The target is the ricin B lectin domain-containing protein from Clathrus columnatus.

Target sequence: MSIVRIPPGTYSIESIKYSGRVIDLQGSSPVAGTPIITFNNNSTANQIWNLQYTDEKALIFTLQAASPSSNAFSPSVSPGAKLVGTPLQLIGLQARATGGASVYQIIAPTQPGTQDLALVAGPNNGDQIEFRVLIASDPAQQWRFNSLG

Starting minibinder: MREETFQRFLKVLKKINPYLSEEDIRRQFEAAVKNENIVDFLELVARQPYYSKEYRELAKESAELIKQVQ

This is the structural model for those sequences.
């Protein structure tokens, strides 16, 4: 399985397992540490994400909410680490192909001697997104990137 | 003073994300200065063995610069 390039642009990012729920910056809050959750899609700016590359060679990108302009980030990178918003575009994420059109796993960039970790949707509306050990077949770790332009 | 701190911050952020314009980084710096939690988050990043030594040093430097103007 390989790291792939999602075209830079604007996306709604939908859970494969929990169809109709999207990546959401909770409460549209710009405060660092604001939970990033899966939530019922209401097409608001805090559910719309700009994908921009920070390393074109390694295919590392950031996701910045359209409003407020917070970036998806986790200050700890280990199983169970929570995804939060921060005002800075820091180290980003990579995408792993799943075989489905526009469907990817979102992973922490792999470091020597570390586990591969993927973003996982929780089962309930409003559950905070976490990193968990990568499981290629787990639809809770799979996301559809719906291009919005 | 704040502008001098921003110019140092700009150099740090350009090493992390060379695609960003100075205008983008200034917007992010101003948002970070208003964020009382960001220093703690950057200090946590600076301690994560997951990240390279260079990146951890950049995160620590970013935290110090933001702290100077909060």

All structures and binding effects here are computed, and only experiments could confirm them.

Design 1 makes L13F in the starting binder, and predicted binding is improved. On helix 1, leucine only grazed target Q89, whereas phenylalanine rests against target L88 and L90, although binder F9 loses its contact with L88. The larger side chain may fill the space beside these leucines better. This design becomes the reference.

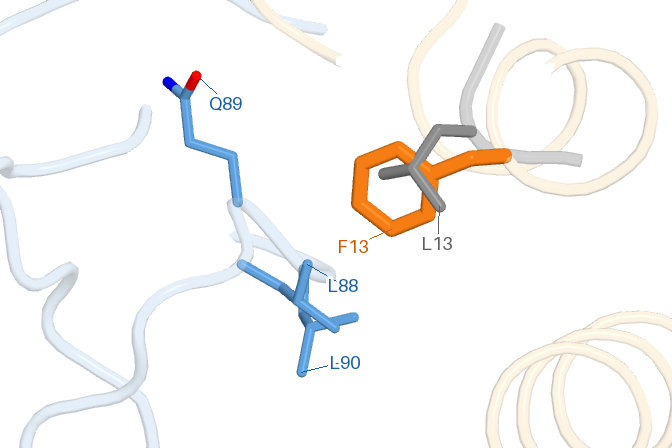
L13F near target L88, Q89 and L90, with the old side chain gray, the new one orange and target residues blue. The close-ups each come from a single predicted structure, whose polar contacts are dashed; a bond that most other predictions lack is treated as absent in the text.

Design 2, Y19E+A31G+Q48G+Y55L, is predicted to destabilize the complex greatly. Loop residue 19 keeps target T54 but trades D55 for E56, placing a carboxylate beside an acidic stretch. G48 loses target S76, and L55 still meets target I91 but cannot make tyrosine's hydrogen bond to its backbone. Position 31 stays marginal. Any of these changes could contribute, and the reference stands.

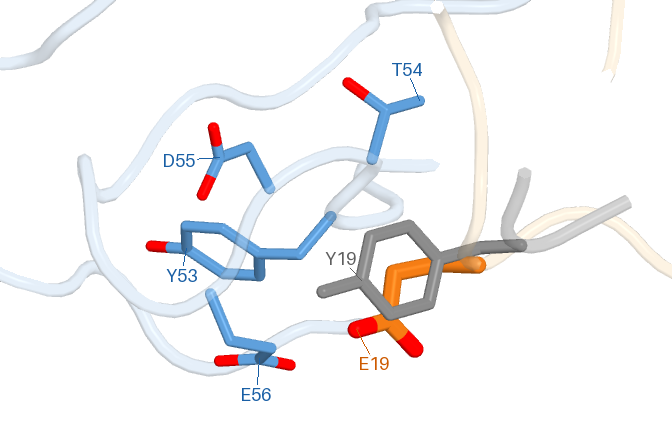
Y19E beside target Y53, T54, D55 and E56.

With F13H, design 3 leaves predicted binding essentially unchanged. Histidine only brushes target L88 and L90, where phenylalanine packed, so that packing alone does not seem to explain the gain in design 1. The reference keeps F13.

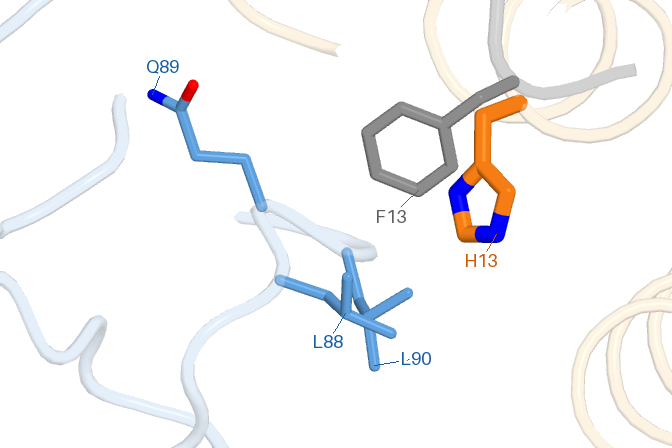
F13H beside target L88, Q89 and L90.

Design 4 tests Q48N, and predicted binding is sharply reduced. Glutamine in this binder loop lay against target S76. Asparagine, one methylene shorter, scarcely reaches target P75, S76 or V77. Lost reach may matter in this setting, though the contact change is small for so large a drop. The mutation is not kept.

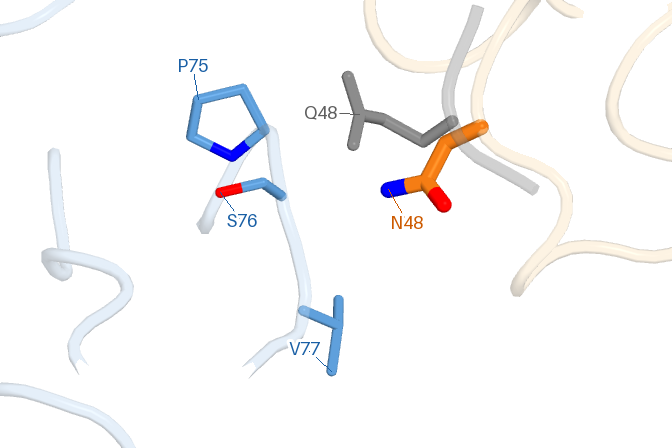
Q48N near target P75, S76 and V77.

In design 5, N17V+A31R+I38Y greatly reduces predicted binding, and no reliable binding arrangement emerges. In the reference, N17 lies against target T54, A31 skims target P87, and I38 sits on target P87 and L88. Arginine and tyrosine might crowd that loop, but there are no dependable new contacts to check, and the design is dropped.

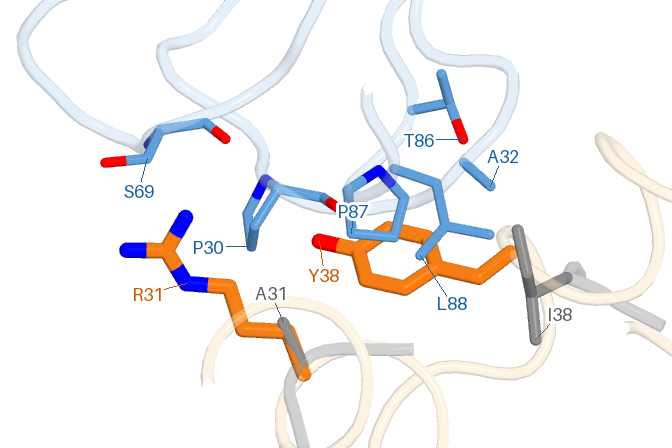
I38Y and A31R, overlaid on the earlier design's pose, near target A32, T86, P87 and L88.

Design 6 combines F13L+L20A+Q28N+Q48E and is predicted to destabilize the complex severely. L13 gives up target L88 and L90, and A20 hardly reaches target Q89. On helix 2, Q28 hydrogen-bonded to both the side chain and backbone of Q89, and the shorter N28 makes neither bond. E48 gains a hydrogen bond to target S76, but the losses along target L88 to L90 probably outweigh it. The reference stays.

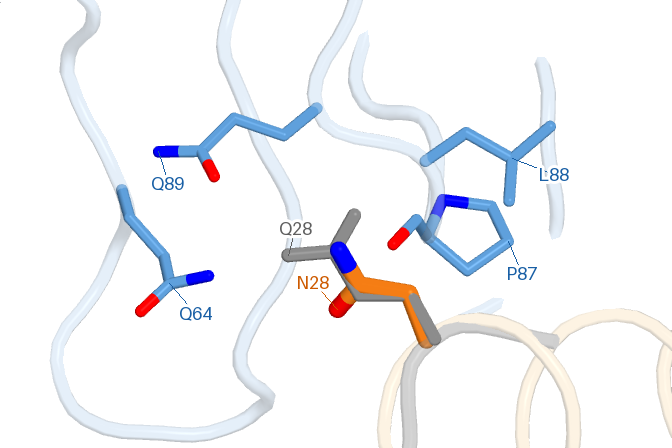
Q28N beside target P87, L88 and Q89.

For design 7, F13M+I38M+F41L+Y55N, predicted binding is reduced. M13 retains only target L90, while M38 preserves isoleucine's contacts. On helix 3, F41 spanned target A32, G33, F73, P75, V84 and T86; leucine reaches only A32, F73 and P75. N55 loses the hydrogen bond and most of the contact with target I91. Shrinking two aromatic residues plausibly leaves this largely nonpolar surface less covered. Nothing is carried forward.

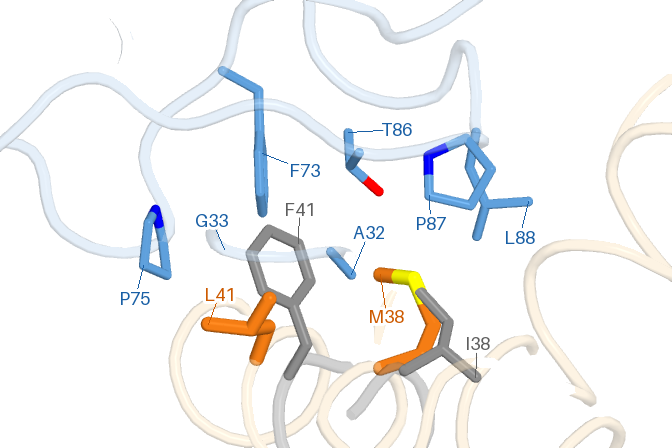
F41L and I38M among target A32, F73, P75, P87 and L88.

Design 8, Q48N+Y51R+Y55F, is predicted to stabilize the complex. N48 now hydrogen-bonds to target S76. R51 gives up target I91, but keeps F73 and the hydrogen bond to the S74 backbone, and adds one to the P75 backbone. On helix 4, F55 loses its hydrogen bond but lies against both target F73 and I91, which suit a nonpolar ring. Since Q48N alone was strongly unfavorable, its effect appears to depend on its neighbors. All three mutations enter the reference.

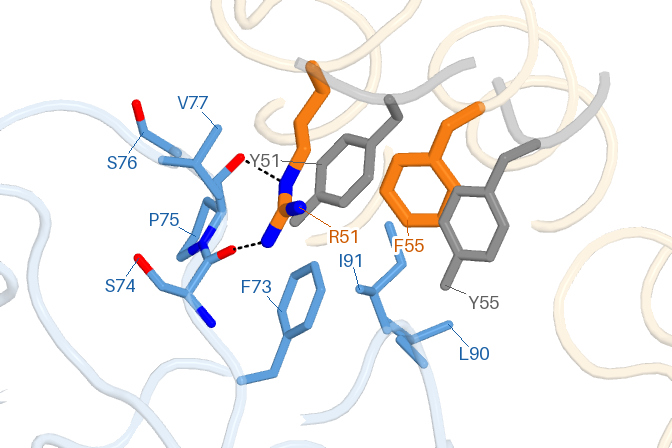
Y51R and Y55F near target F73, S74, P75 and I91.

Design 9 introduces Y19R+I38Y+Y50L, and predicted binding is heavily reduced, with no trustworthy placement of the binder. The reference has Y19 hydrogen-bonded to target D55, I38 on target P87 and Y50 on target S78. I38Y also appeared in design 5, suggesting that tyrosine fits poorly here, though neither design isolates it. The reference holds.

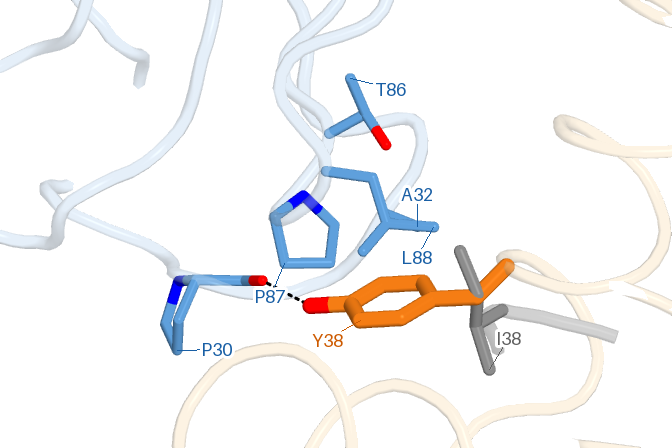
I38Y near target P30, A32, T86, P87 and L88.

With F13M+Y19L+R51Y+A59M in design 10, predicted binding is improved. M13 touches only target L90, while binder F9 regains L88. L19 keeps target T54 but gives up D55. The restored Y51 packs against target F73, P75 and I91 and keeps the bond to the S74 backbone, while N48 picks up the bond to the P75 backbone. M59 reaches target L90 from helix 4, where alanine made no stable contact. Fuller nonpolar coverage is a likely explanation, though no single mutation can be credited. This is the new reference.

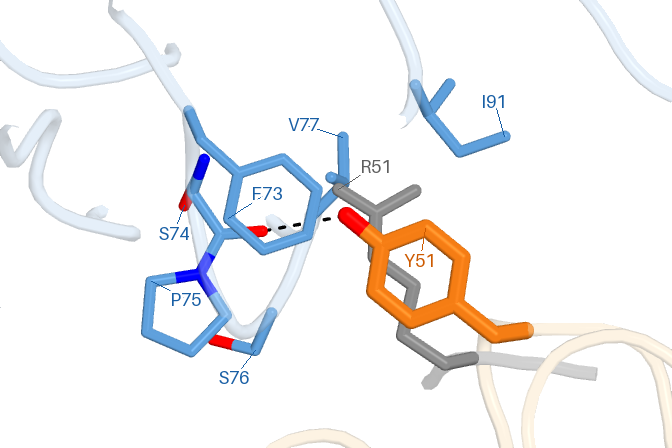
R51Y beside target F73, S74, P75 and I91.

Design 11, Q28V+A31F+F41L+F55V, is predicted to destabilize the complex greatly and yields no dependable pose. Valine cannot reproduce the side-chain hydrogen bonds from Q28 to target Q89. The mutations also remove both the F41 and F55 rings from target F73 and add bulk near target P87. Their separate effects are unknown, and none is kept.

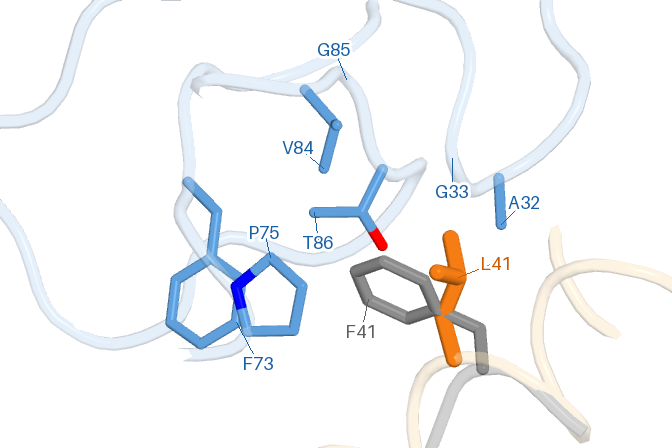
F41L, overlaid on the earlier design's pose, near target A32, F73, P75, V84 and T86.

Under N17Y+L19T+N35R+V45W, design 12 has far lower predicted binding, and its position on the target is uncertain. In the reference, N17 hydrogen-bonds to the backbone of target Q89 and L90, and N35 to that of target P30 and A32. L19 meets target T54, and V45 meets target F73 and P75. Larger replacements at 17, 35 and 45 may not fit these close contacts. The reference stands.

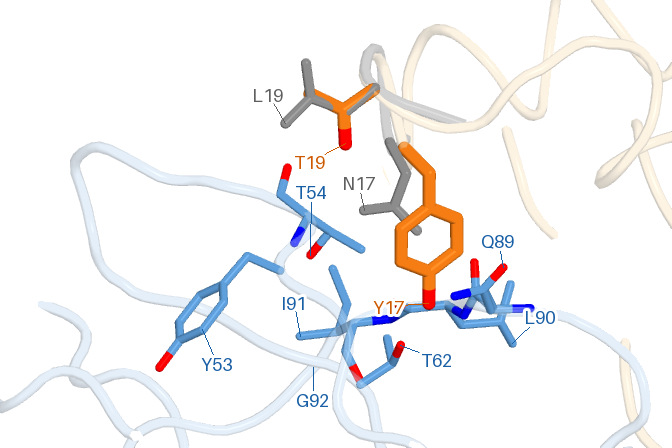
N17Y and L19T, overlaid on the earlier design's pose, near target Y53, T54, Q89 and L90.

Design 13 carries I16R+L19Q+F41L, and predicted binding is strongly reduced. R16 replaces isoleucine's packing on target L90 with a hydrogen bond to its backbone, while binder N17 loses its own bond there. Q19 still meets target T54. L41 retains just target A32 and P75, and binder Y51 also leaves F73. Thinner nonpolar packing may be responsible, and the design is set aside.

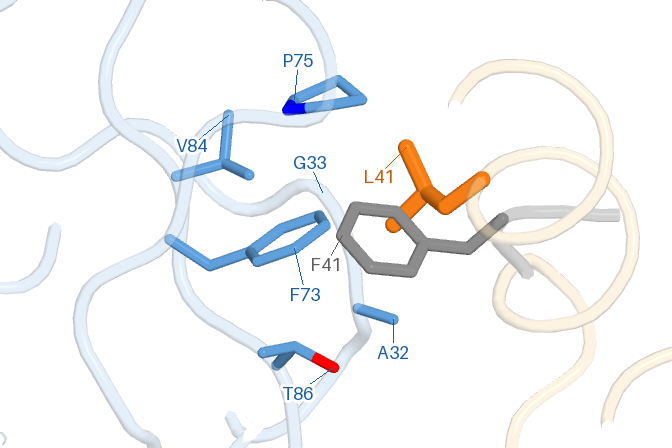
F41L against target A32, G33, F73, P75, V84 and T86.

Design 14 makes N17D+Q28F+A31K+F41Y and is predicted to destabilize the complex severely, leaving no credible pose. Neither aspartate at 17 nor phenylalanine at 28 has the amide that can donate hydrogen bonds to the target around Q89. Y41 adds a hydroxyl in a mostly nonpolar patch, and K31 a charge near target P87. These are only possible causes, and the reference stays.

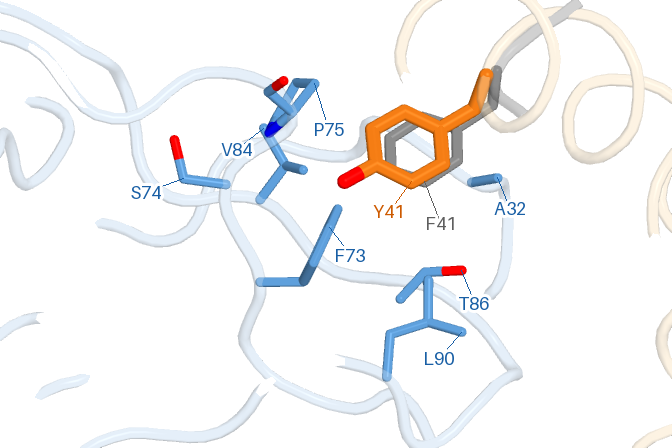
F41Y, overlaid on the earlier design's pose, near target A32, F73, P75, V84 and T86.

In design 15, N17T+E36K+M59I reduces predicted binding by a wide margin. T17 touches target L90 but loses T54 and both of asparagine's backbone hydrogen bonds. K36 loses a marginal contact with target V31. I59 still meets target L90, although binder M13 no longer does. The missing hydrogen bonds are a plausible cause, and the mutations are discarded.

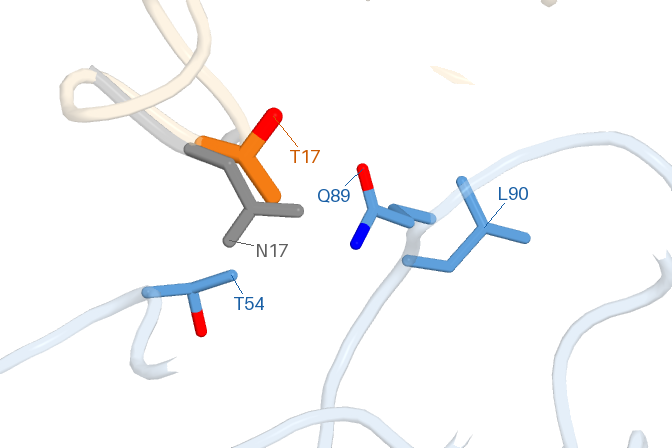
N17T beside target T54, Q89 and L90.

Design 16 tests N17Y alone, and predicted binding is greatly reduced. Tyrosine lies against target T54 and Q89 and hydrogen-bonds to the Y53 backbone, but the bonds to Q89 and L90 disappear, and binder L19 leaves T54. This site appears to need asparagine's compact amide, consistent with the valine, aspartate and threonine designs. N17 stays.

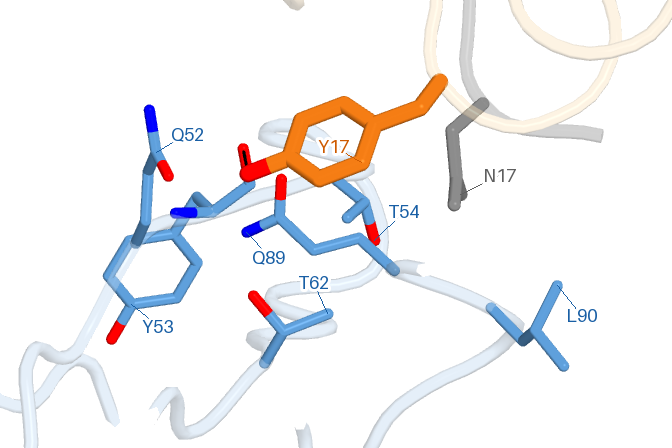
N17Y among target Y53, T54, Q89 and L90.

Design 17, N35R+F41I+Y50S, is predicted to destabilize the complex substantially, and the binder adopts a different pose. R35 lacks asparagine's hydrogen bonds to target P30 and A32. I41 meets target F73, P75 and I91 but leaves A32, G33, V84 and T86, while S50 moves from target V77 to P109 and T110. Losing the hold around target A32 may permit the shift. The reference is retained.

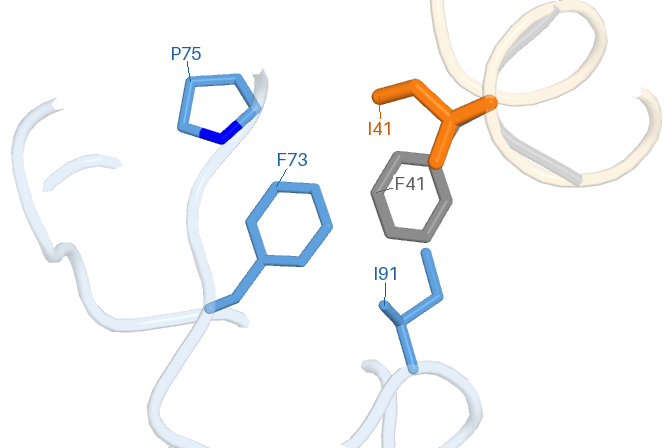
F41I near target F73, P75 and I91, with the old binder overlaid on the new pose.

For design 18, L10K+N35D+F41L, predicted binding is reduced. Position 10 has no stable target contact before or after. D35 keeps the hydrogen bond to the target A32 backbone but loses the one to P30, and L41 covers only target A32 and F73. Binder N17 also loses its backbone hydrogen bonds. These losses probably add up, and the reference stands.

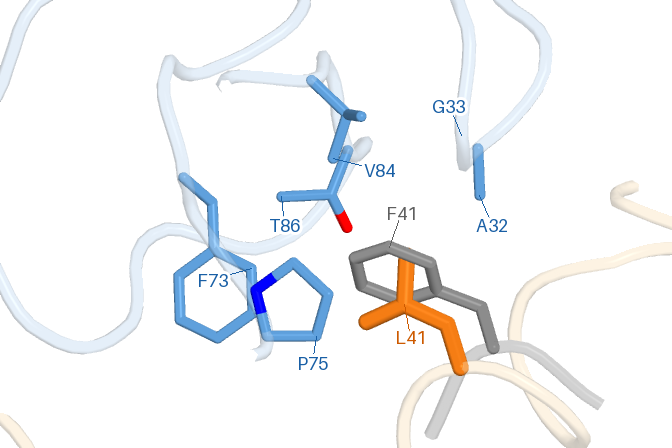
F41L near target A32, G33, F73, P75, V84 and T86.

Design 10 is the best overall, with a confidently modelled interface and greatly improved predicted binding over the start. Its net changes are L13M+Y19L+Q48N+Y55F+A59M.

Final minibinder: MREETFQRFLKVMKKINPLLSEEDIRRQFEAAVKNENIVDFLELVARNPYYSKEFRELMKESAELIKQVQ

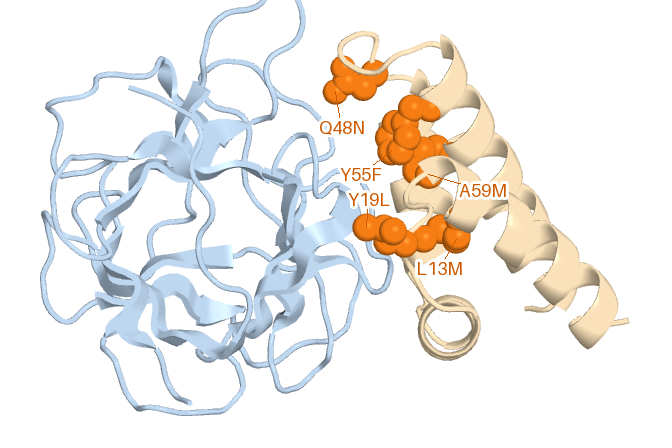
The final complex, with the target pale blue, the binder pale orange and side chains that differ from the start as orange spheres.

Against this target, the predictions favor broad nonpolar packing held in place by amides. Binder F41, V45, Y51 and F55 cover the patch around target F73, P75 and I91, with phenylalanine preferred at 41. Nonpolar side chains at binder positions 9, 13, 16, 38, 42 and 59 cover target P87, L88 and L90, although 13 also tolerates histidine. Binder N17 and Q28 supply hydrogen bonds around target Q89 and L90, and binder N35 and N37 do so around target P30 and A32. Asparagine at 48 is favored only together with the other changes nearby.

The clearest thing to avoid is tyrosine at 17. The predictions also disfavor other replacements of N17, replacing Q28, N35 or F41, tyrosine at 38 and small side chains at 55, though these were tested only in combination with other mutations.